# Nanobody design against a DUF1508 domain-containing protein

Target sequence: MINTDDTLRCTQGNDFYTEGKIYKVGRIVNNKHFQILTDNNTDHWYATLDDKGIYVSFDSEVADTKRACFEKINELSNDC

Starting nanobody, numbered sequentially along the chain: QVQLVETGGGLVQAGGSLRLSCVASGGTFELGATGWFRQAPGKERDFVAGIGSFGSSAYYQDSVKGRFTISRDNAKNTVYLQMNSLKPEDTAVYYCKAEFIDLGSDDLFDSVWGRGTLVTVSS

The two are predicted to dock like this:
């Protein structure tokens, strides 16, 4: 379950998301689609959650462009 | 039913400029990321430029970087492509594509293509 203000680690970057950095979840559209805010919360792109994981891939159908990939950060596991 | 309509195409000499517009309409919706694509005769549709939902993150195919600028006016549900220093190899049908949320249908998330507008750059 993804909720607004959850944090995600970028595991593969693109022009707007840097591998290794932490990004915030914005608006939840439904159980599959939600916003991931960019650096300094200046923009967002919609992500998809499915059996491939969490990713942003606006242009991937048409071009050999990179998708950005993410994983959910378990706040408790990181502090333990 | 969200529809996209591109305008601003036409014939222009090499070195010239054109500004394309993509206007979204149809029902109650919110636009997400939007982009421009193009298809030259005999070629596959190719990515040109994309812009994030707030309009502050943009990226470009290398061949147009520095010459083309994507922008958006969310109050008008419109996305623009400013094309400068046009070359004959920029000749193509230009399409816009947008993600959207259908606010009247249980927040359906989808994407839609426009019909295209022809740009011809003569030498």
């Amino acid at each position: 379950m993804i909720n607004t203000d959850d944090t995600l680690r970028c595991t593969q970057g693109n022009d707007f998301y840097t591998e290794g950095k932490i990004y915030k979840v914005g608006r939840i559209v439904n159980n599959k689609h939600f916003q991931i805010l960019t650096d300094n919360n200046t923009d967002h792109w919609y992500a998809t959650l499915d059996d491939k994981g969490i990713y942003v891939s606006f242009d991937s159908e048409v071009a050999d462009t990179k998708r950005a990939c993410f994983e959910k950060i378990n706040e408790l596991s990181n502090d333990c | 039913q969200v529809q996209l309509v591109e305008t601003g195409g036409g014939l222009v000499q090499a070195g010239g400029s054109l500004r394309l517009s993509c206007v979204a309409s149809g029902g109650t919706f919110e636009l997400g990321a939007t982009g421009w694509f193009r298809q030259a005769p005999g070629k596959e549709r190719d990515f040109v430029a994309g812009i994030g939902s707030f309009g502050s993150s943009a990226y470009y195919q290398d061949s147009v970087k520095g010459r083309f600028t994507i922008s958006r006016d969310n109050a008008k549900n419109t996305v623009y492509l400013q094309m400068n220093s046009l070359k004959p190899e920029d000749t193509a049908v230009y399409y816009c594509k947008a993600e959207f949320i259908d606010l009247g249908s249980d927040d359906l998330f989808d994407s839609v293509w426009g019909r295209g507008t022809l740009v011809t750059v003569s030498s």

Every structure and binding outcome here comes from computation rather than measurement.

## Contacts across the binding loops

Q: If the nanobody changes serine 57 to threonine and aspartate 107 to asparagine, does binding suffer?

A: No, predicted binding improves, and this mutant becomes the working design. In CDR2, Thr57 keeps serine's hydrogen bonds to the target's Asp43 and Trp45. In CDR3, Asp107 only grazes the target, whereas Asn107 hydrogen-bonds with the target's Val29 and Asn30. Unlike aspartate, an amide can donate a hydrogen bond, which may help, though neither replacement is tested alone.

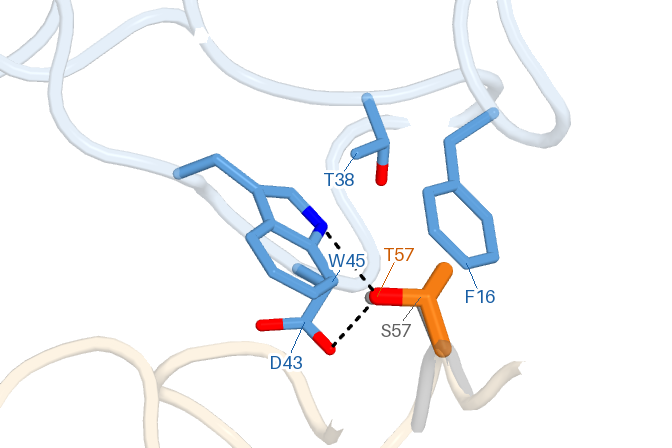
Serine 57 (gray) to threonine (orange), with the target's Phe16, Thr38, Asp43 and Trp45 in blue. The close-ups each come from a single predicted structure, whose polar contacts are dashed; only those that persist from model to model count as bonds in the text.

Q: What is the predicted effect of glycine 35 to tyrosine with serine 56 to threonine?

A: Negative. Thr56 stays bonded to the target's Thr42 and Asp43, and Tyr35 in CDR1 reaches its Trp45 and Val62. However, the nanobody shifts, and its Ala33 and Phe37 leave the target's Phe58, suggesting that the new ring crowds this patch.

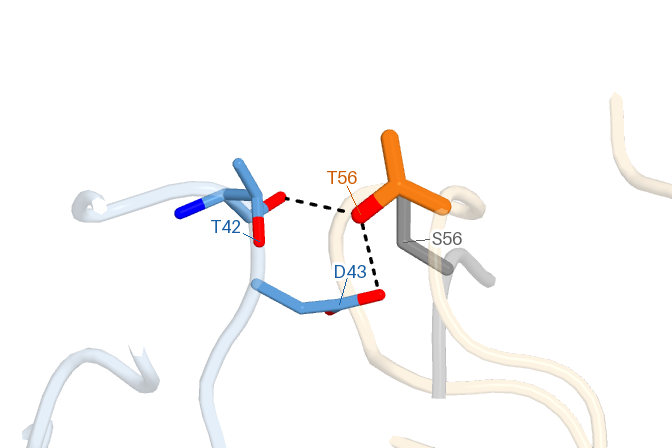
Serine 56 to threonine, beside the target's Thr42 and Asp43.

Q: Do glycine 35 to phenylalanine and phenylalanine 109 to isoleucine leave binding increased, decreased or unchanged?

A: Decreased, in the prediction. Phe35 meets the target's Trp45 and Phe58, but the nanobody's Ala33 and Phe37 again lose Phe58. In CDR3, Ile109 gives up the ring's packing against the target's His33 and Tyr46, although neighbouring Leu108 steps in. Either replacement could be responsible.

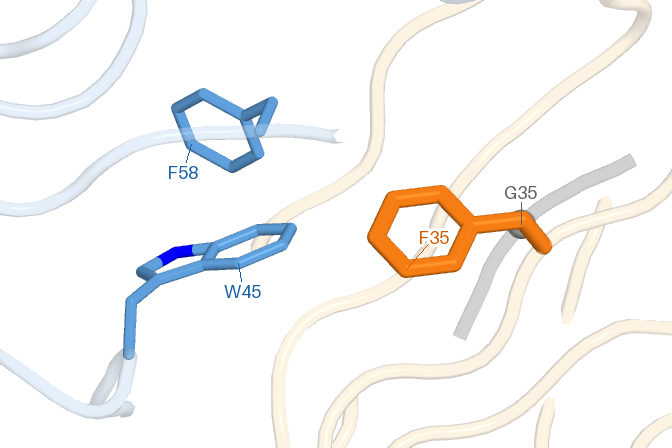
Glycine 35 to phenylalanine, beside the target's Trp45 and Phe58.

Q: Is a mutant with alanine 58 to valine and asparagine 107 to histidine preferred over the working design?

A: No, the working design is predicted to bind far better. Val58, like alanine, only brushes the target's Phe16. His107 keeps the backbone bond to the target's Asn30 but loses both packing and bonding with Val29, perhaps because a ring fits less well than an amide.

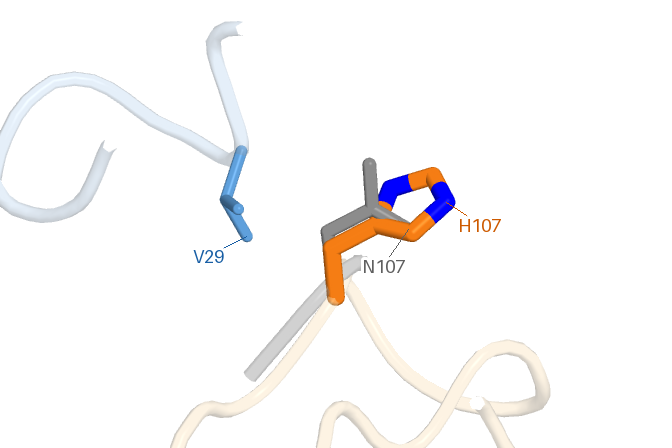
Asparagine 107 to histidine, near the target's Val29.

## Around the target's Asp43 and Trp45

Q: Do phenylalanine 54 to glutamine and threonine 57 to tryptophan mature affinity?

A: No, predicted affinity erodes sharply. Gln54 preserves the contacts with the target's Asp43 and His44, but Trp57 loses threonine's hydrogen bonds to Asp43 and Trp45. The nanobody moves, and its Ser53 loses bonds to His44. The indole is probably too large for this spot.

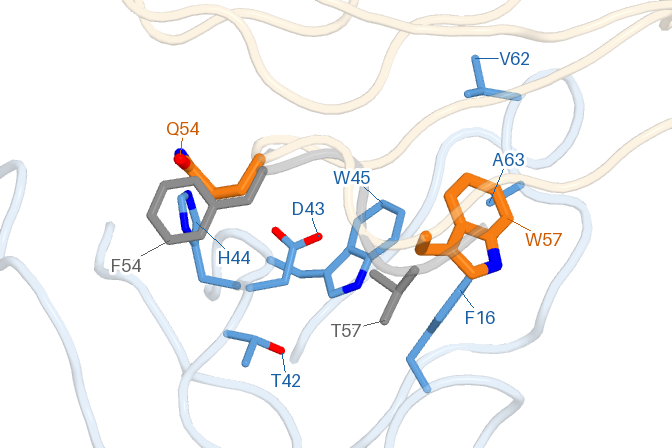
Phenylalanine 54 to glutamine and threonine 57 to tryptophan, with the target's Phe16, Asp43, His44 and Trp45.

Q: Does binding suffer with glycine 35 to arginine and threonine 57 to alanine?

A: Yes, the model has it suffering badly. Arg35 gains a salt bridge to the target's Asp59, but the nanobody repositions and its Phe37 loses the target's Phe58. Ala57 has no hydroxyl, so the side-chain bonds to the target's Asp43 and Trp45 disappear.

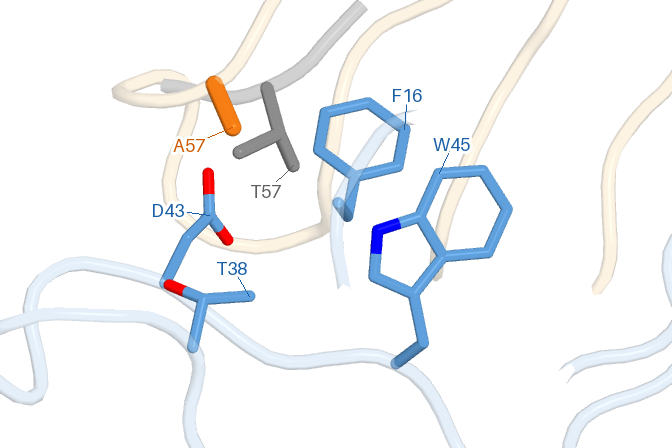
Threonine 57 to alanine, beside the target's Phe16, Asp43 and Trp45.

Q: What is the effect of glutamate 30 to tyrosine with asparagine 107 to valine?

A: Strongly negative for predicted binding, with no reliable placement of the nanobody. Tyrosine cannot reproduce Glu30's salt bridge from CDR1 to the target's Arg27, and valine's side chain cannot hydrogen-bond to the target's Val29. Which loss matters more is unknown.

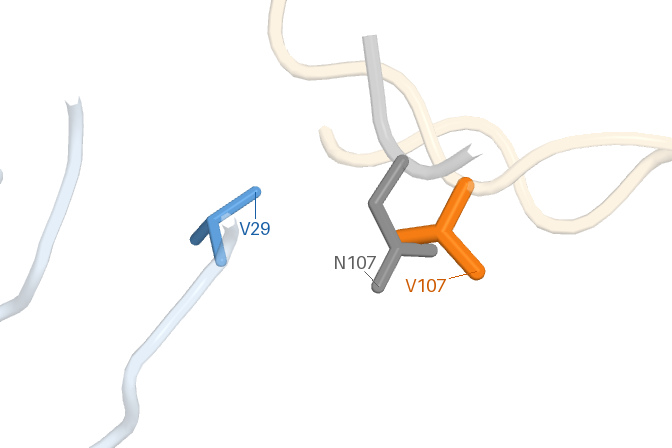
Asparagine 107 to valine, shown with the target's Val29.

Q: With glycine 55 to asparagine and threonine 57 to tryptophan, does binding rise, fall or hold?

A: It is predicted to fall steeply, and the bound arrangement is too uncertain to interpret. In the working design, both positions bond to the target's Asp43 through their backbones. Larger side chains may distort this turn of CDR2.

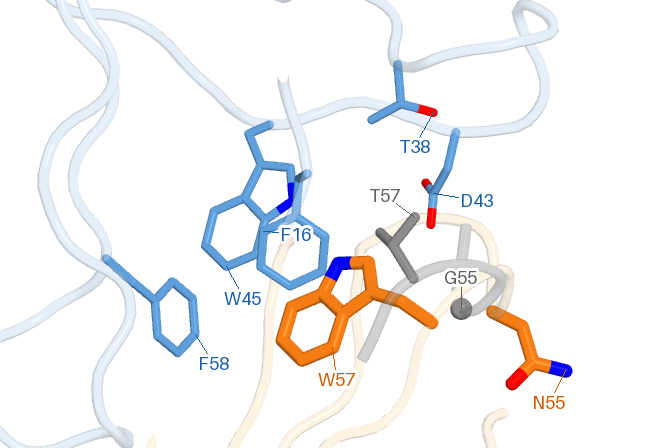
Glycine 55 to asparagine and threonine 57 to tryptophan, shown with the target's Phe16, Asp43 and Trp45.

Q: Is the mutant with threonine 34 to tyrosine and glycine 52 to alanine preferred?

A: No, the prediction heavily favors the working design. Position 34 remains at the fringe of the target's Phe58. Ala52 now presses against the target's Asp43 and Trp45, while the nanobody's Ser53 loses bonds to Asp43 and His44. Even a methyl group may hold the loop away.

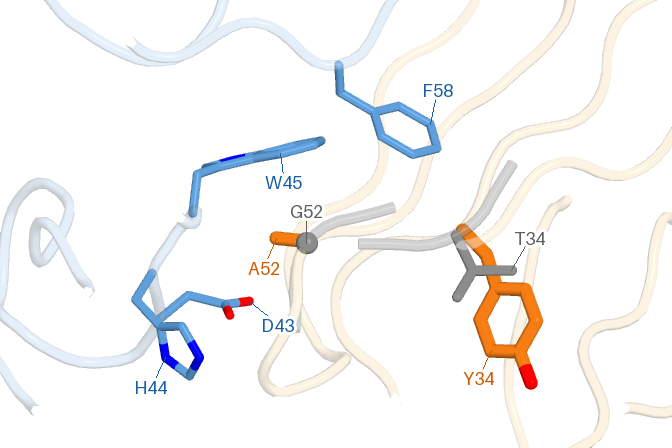
Threonine 34 to tyrosine and glycine 52 to alanine, with the target's Asp43, His44, Trp45 and Phe58.

## The CDR2 turn beside the target's His44

Q: Are threonine 34 to methionine and phenylalanine 54 to glycine affinity-maturing?

A: Yes, computed affinity rises, and both enter the working design. Met34 hardly contacts the target. Gly54 keeps the backbone bond to the target's Asp43 but gives up the ring's packing on Asp43 and His44. The contacts do not explain the gain.

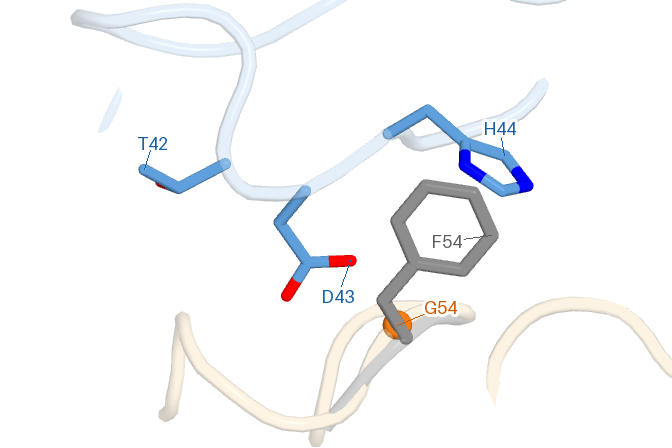
Phenylalanine 54 to glycine, beside the target's Thr42, Asp43 and His44.

Q: Does binding suffer with alanine 33 to threonine and serine 53 to alanine?

A: Yes, severely, according to the model. Thr33 touches the target's Trp45 and Phe58 as alanine does, though its branched side chain may fit them poorly. Ala53 loses a backbone bond to the target's Asp43 and the hydroxyl's bond to His44.

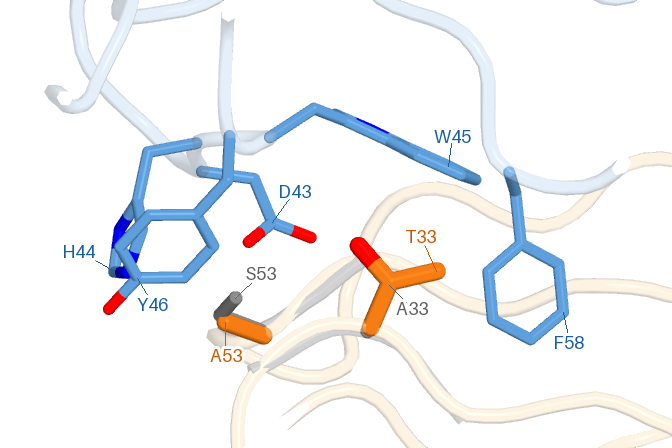
Alanine 33 to threonine and serine 53 to alanine, with the target's Asp43, His44, Trp45 and Phe58.

Q: How do serine 53 to alanine and glycine 54 to glutamate affect predicted binding?

A: Positively, and the working design takes both. Ala53 now keeps its backbone bonds to the target's Asp43 and His44. Glu54 restores packing on both and hydrogen-bonds to His44, a natural partner for a carboxylate. Framework Trp113 also reaches the target's Glu61. Since Ala53 is tolerated here, suspicion for the previous mutant falls on Thr33.

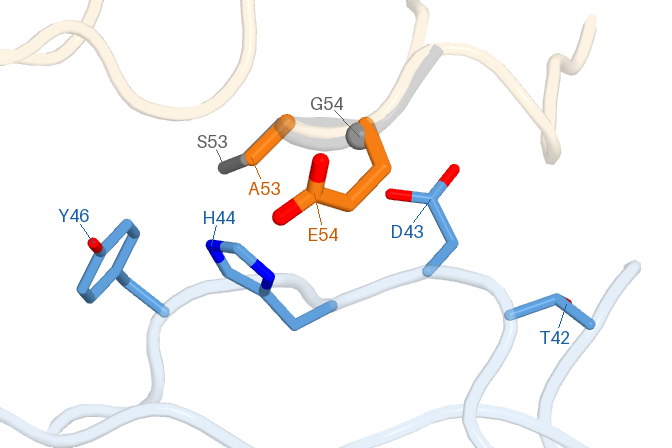
Serine 53 to alanine and glycine 54 to glutamate, beside the target's Asp43, His44 and Tyr46.

## The target's aromatic face and its rim

Q: Is binding increased, decreased or unchanged by glycine 35 to tyrosine with phenylalanine 109 to tyrosine?

A: Greatly decreased, by prediction. Tyr109 still rests against the target's His33 and Tyr46. Tyr35 contacts the target's Trp45, Phe58 and Asp59, but the nanobody's Ala33 and Phe37 lose Phe58. Every replacement tried at 35 separates Phe37 from Phe58, so glycine probably leaves necessary room.

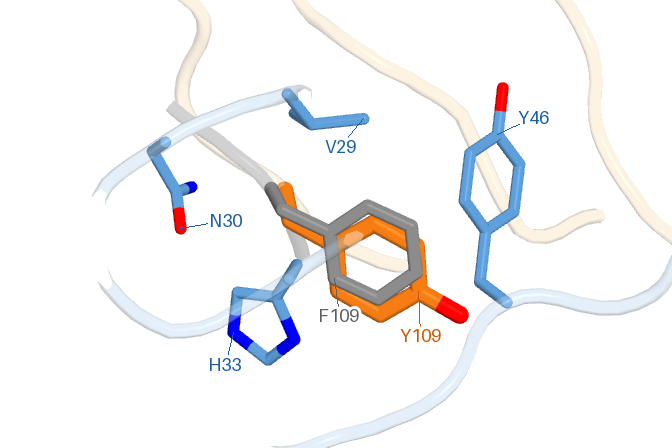
Phenylalanine 109 to tyrosine, near the target's His33 and Tyr46.

Q: Is a mutant with methionine 34 to tyrosine and serine 56 to glutamine preferred?

A: No, the working design is expected to bind better. Tyr34 remains peripheral, while Gln56 loses serine's bond to the backbone of the target's Thr42. The nanobody's Glu54 and Gly55 also lose hydrogen bonds, suggesting that the longer side chain unsettles the turn.

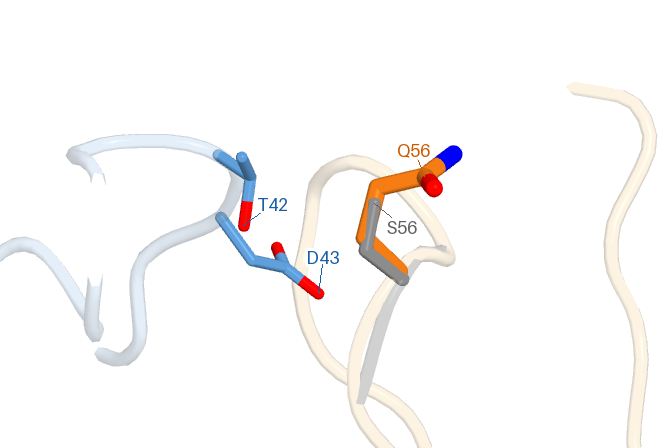
Serine 56 to glutamine, beside the target's Thr42 and Asp43.

Q: Do glycine 52 to phenylalanine and serine 111 to glycine mature affinity?

A: No, modelled affinity drops markedly. Phe52 gains packing on the target's Phe16, Asp43, His44 and Trp45, but the nanobody shifts and its Ala53 loses the bond to Asp43. As with Ala52, crowding seems likely. Gly111 gives up only a faint contact with the target's Glu61.

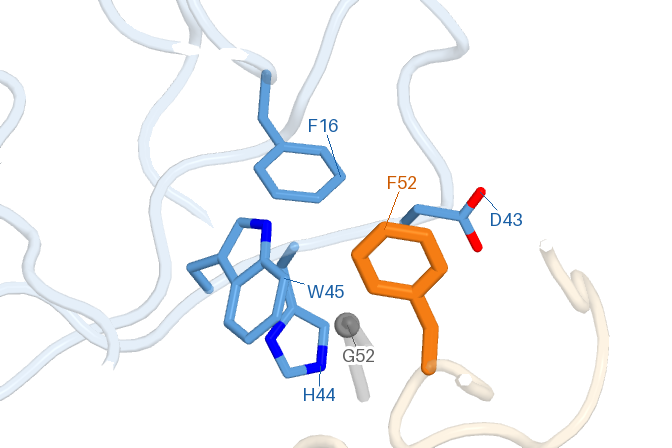
Glycine 52 to phenylalanine, among the target's Phe16, Asp43, His44 and Trp45.

Q: Does binding suffer with alanine 33 to leucine and threonine 57 to leucine?

A: Yes, the predicted loss is large. Both leucines keep their packing partners, but Leu57 cannot make side-chain hydrogen bonds to the target's Asp43 and Trp45. Leu33 may also be too bulky against the target's Trp45 and Phe58.

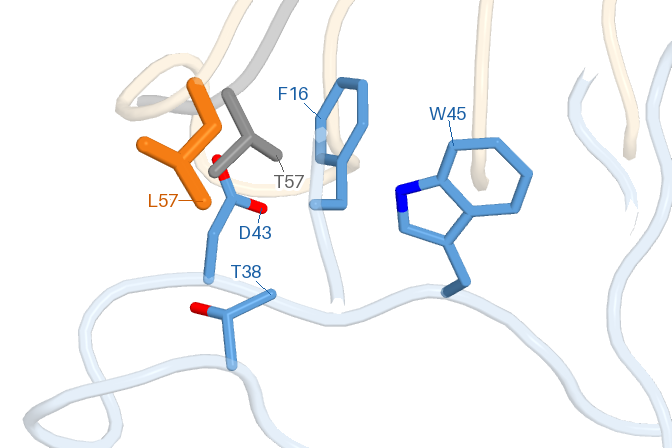
Threonine 57 to leucine, beside the target's Phe16, Thr38, Asp43 and Trp45.

Q: What is the predicted effect of alanine 33 to proline with aspartate 106 to glycine?

A: Neutral, so the working design stays. Compact Pro33 keeps the target's Trp45 and Phe58 and adds Tyr46. Position 106 has no lasting contact either way, though neighbouring Asn107 loses its bond to the target's Asn30.

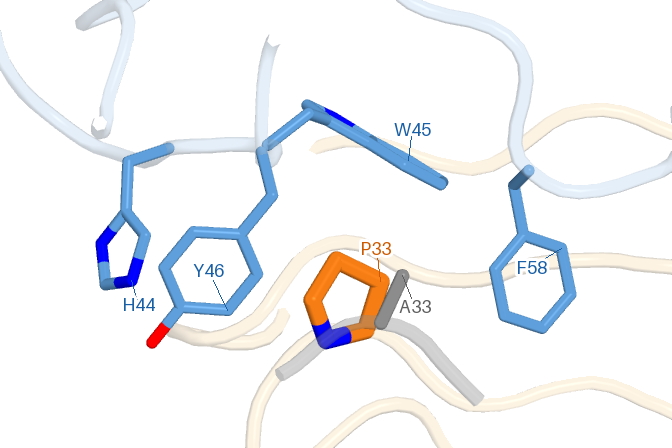
Alanine 33 to proline, beside the target's Trp45, Tyr46 and Phe58.

Q: Do alanine 53 to glutamine and tyrosine 59 to lysine increase binding, decrease it or leave it unchanged?

A: They are predicted to decrease it greatly. Gln53 adds a hydrogen bond to the target's Tyr46, and Lys59 a salt bridge to its Asp15. However, Lys59 loses tyrosine's packing on the target's Trp45, and the nanobody's Lys97 and Trp113 each lose a hydrogen bond. The new polar contacts apparently cannot compensate.

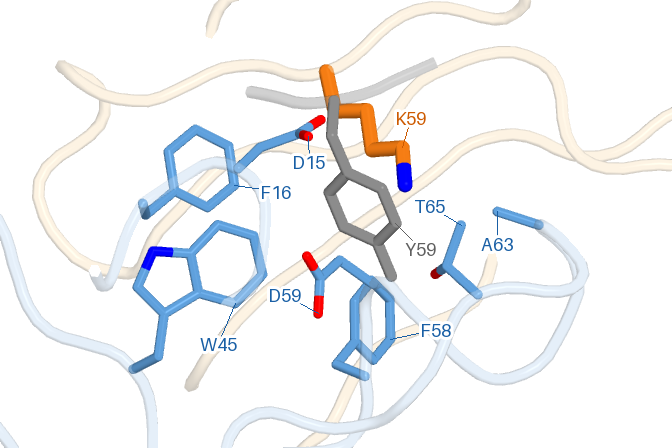
Tyrosine 59 to lysine, near the target's Asp15, Phe16 and Trp45.

## The whole interface

The best design carries Met34, Ala53, Glu54, Thr57 and Asn107. Its interface is confidently modelled, and it is predicted to bind far better than the starting nanobody.

Final sequence: QVQLVETGGGLVQAGGSLRLSCVASGGTFELGAMGWFRQAPGKERDFVAGIGAEGSTAYYQDSVKGRFTISRDNAKNTVYLQMNSLKPEDTAVYYCKAEFIDLGSDNLFDSVWGRGTLVTVSS

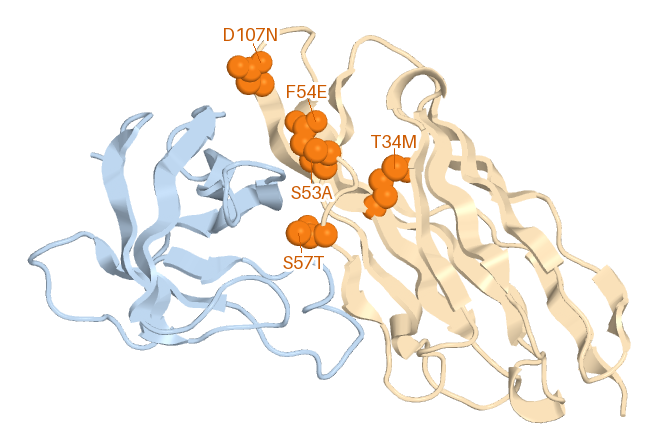
The final complex, with the target pale blue, the nanobody pale orange and the changed side chains as orange spheres.

The predictions favor a CDR2 whose backbone at positions 53 to 57 grips the target's Asp43 and His44. They favor small hydroxyl side chains at 56 and 57, glutamate at 54 facing His44, and glycine at 52 and 55.

Against the target's Trp45 and Phe58, they favor a compact residue at 33, glycine at 35, and the rings of Phe37 and Tyr59. Elsewhere, the favored nanobody pairs Glu30 with the target's Arg27, Asn107 with Val29 and Asn30, Phe109 with His33 and Tyr46, and Lys97 and Trp113 with Glu61.

Because replacements come in pairs, these individual preferences are inferences. The predictions argue most consistently against adding a side chain at 35 or 52 and against removing the hydroxyl at 57, even when the mutant gains contacts elsewhere.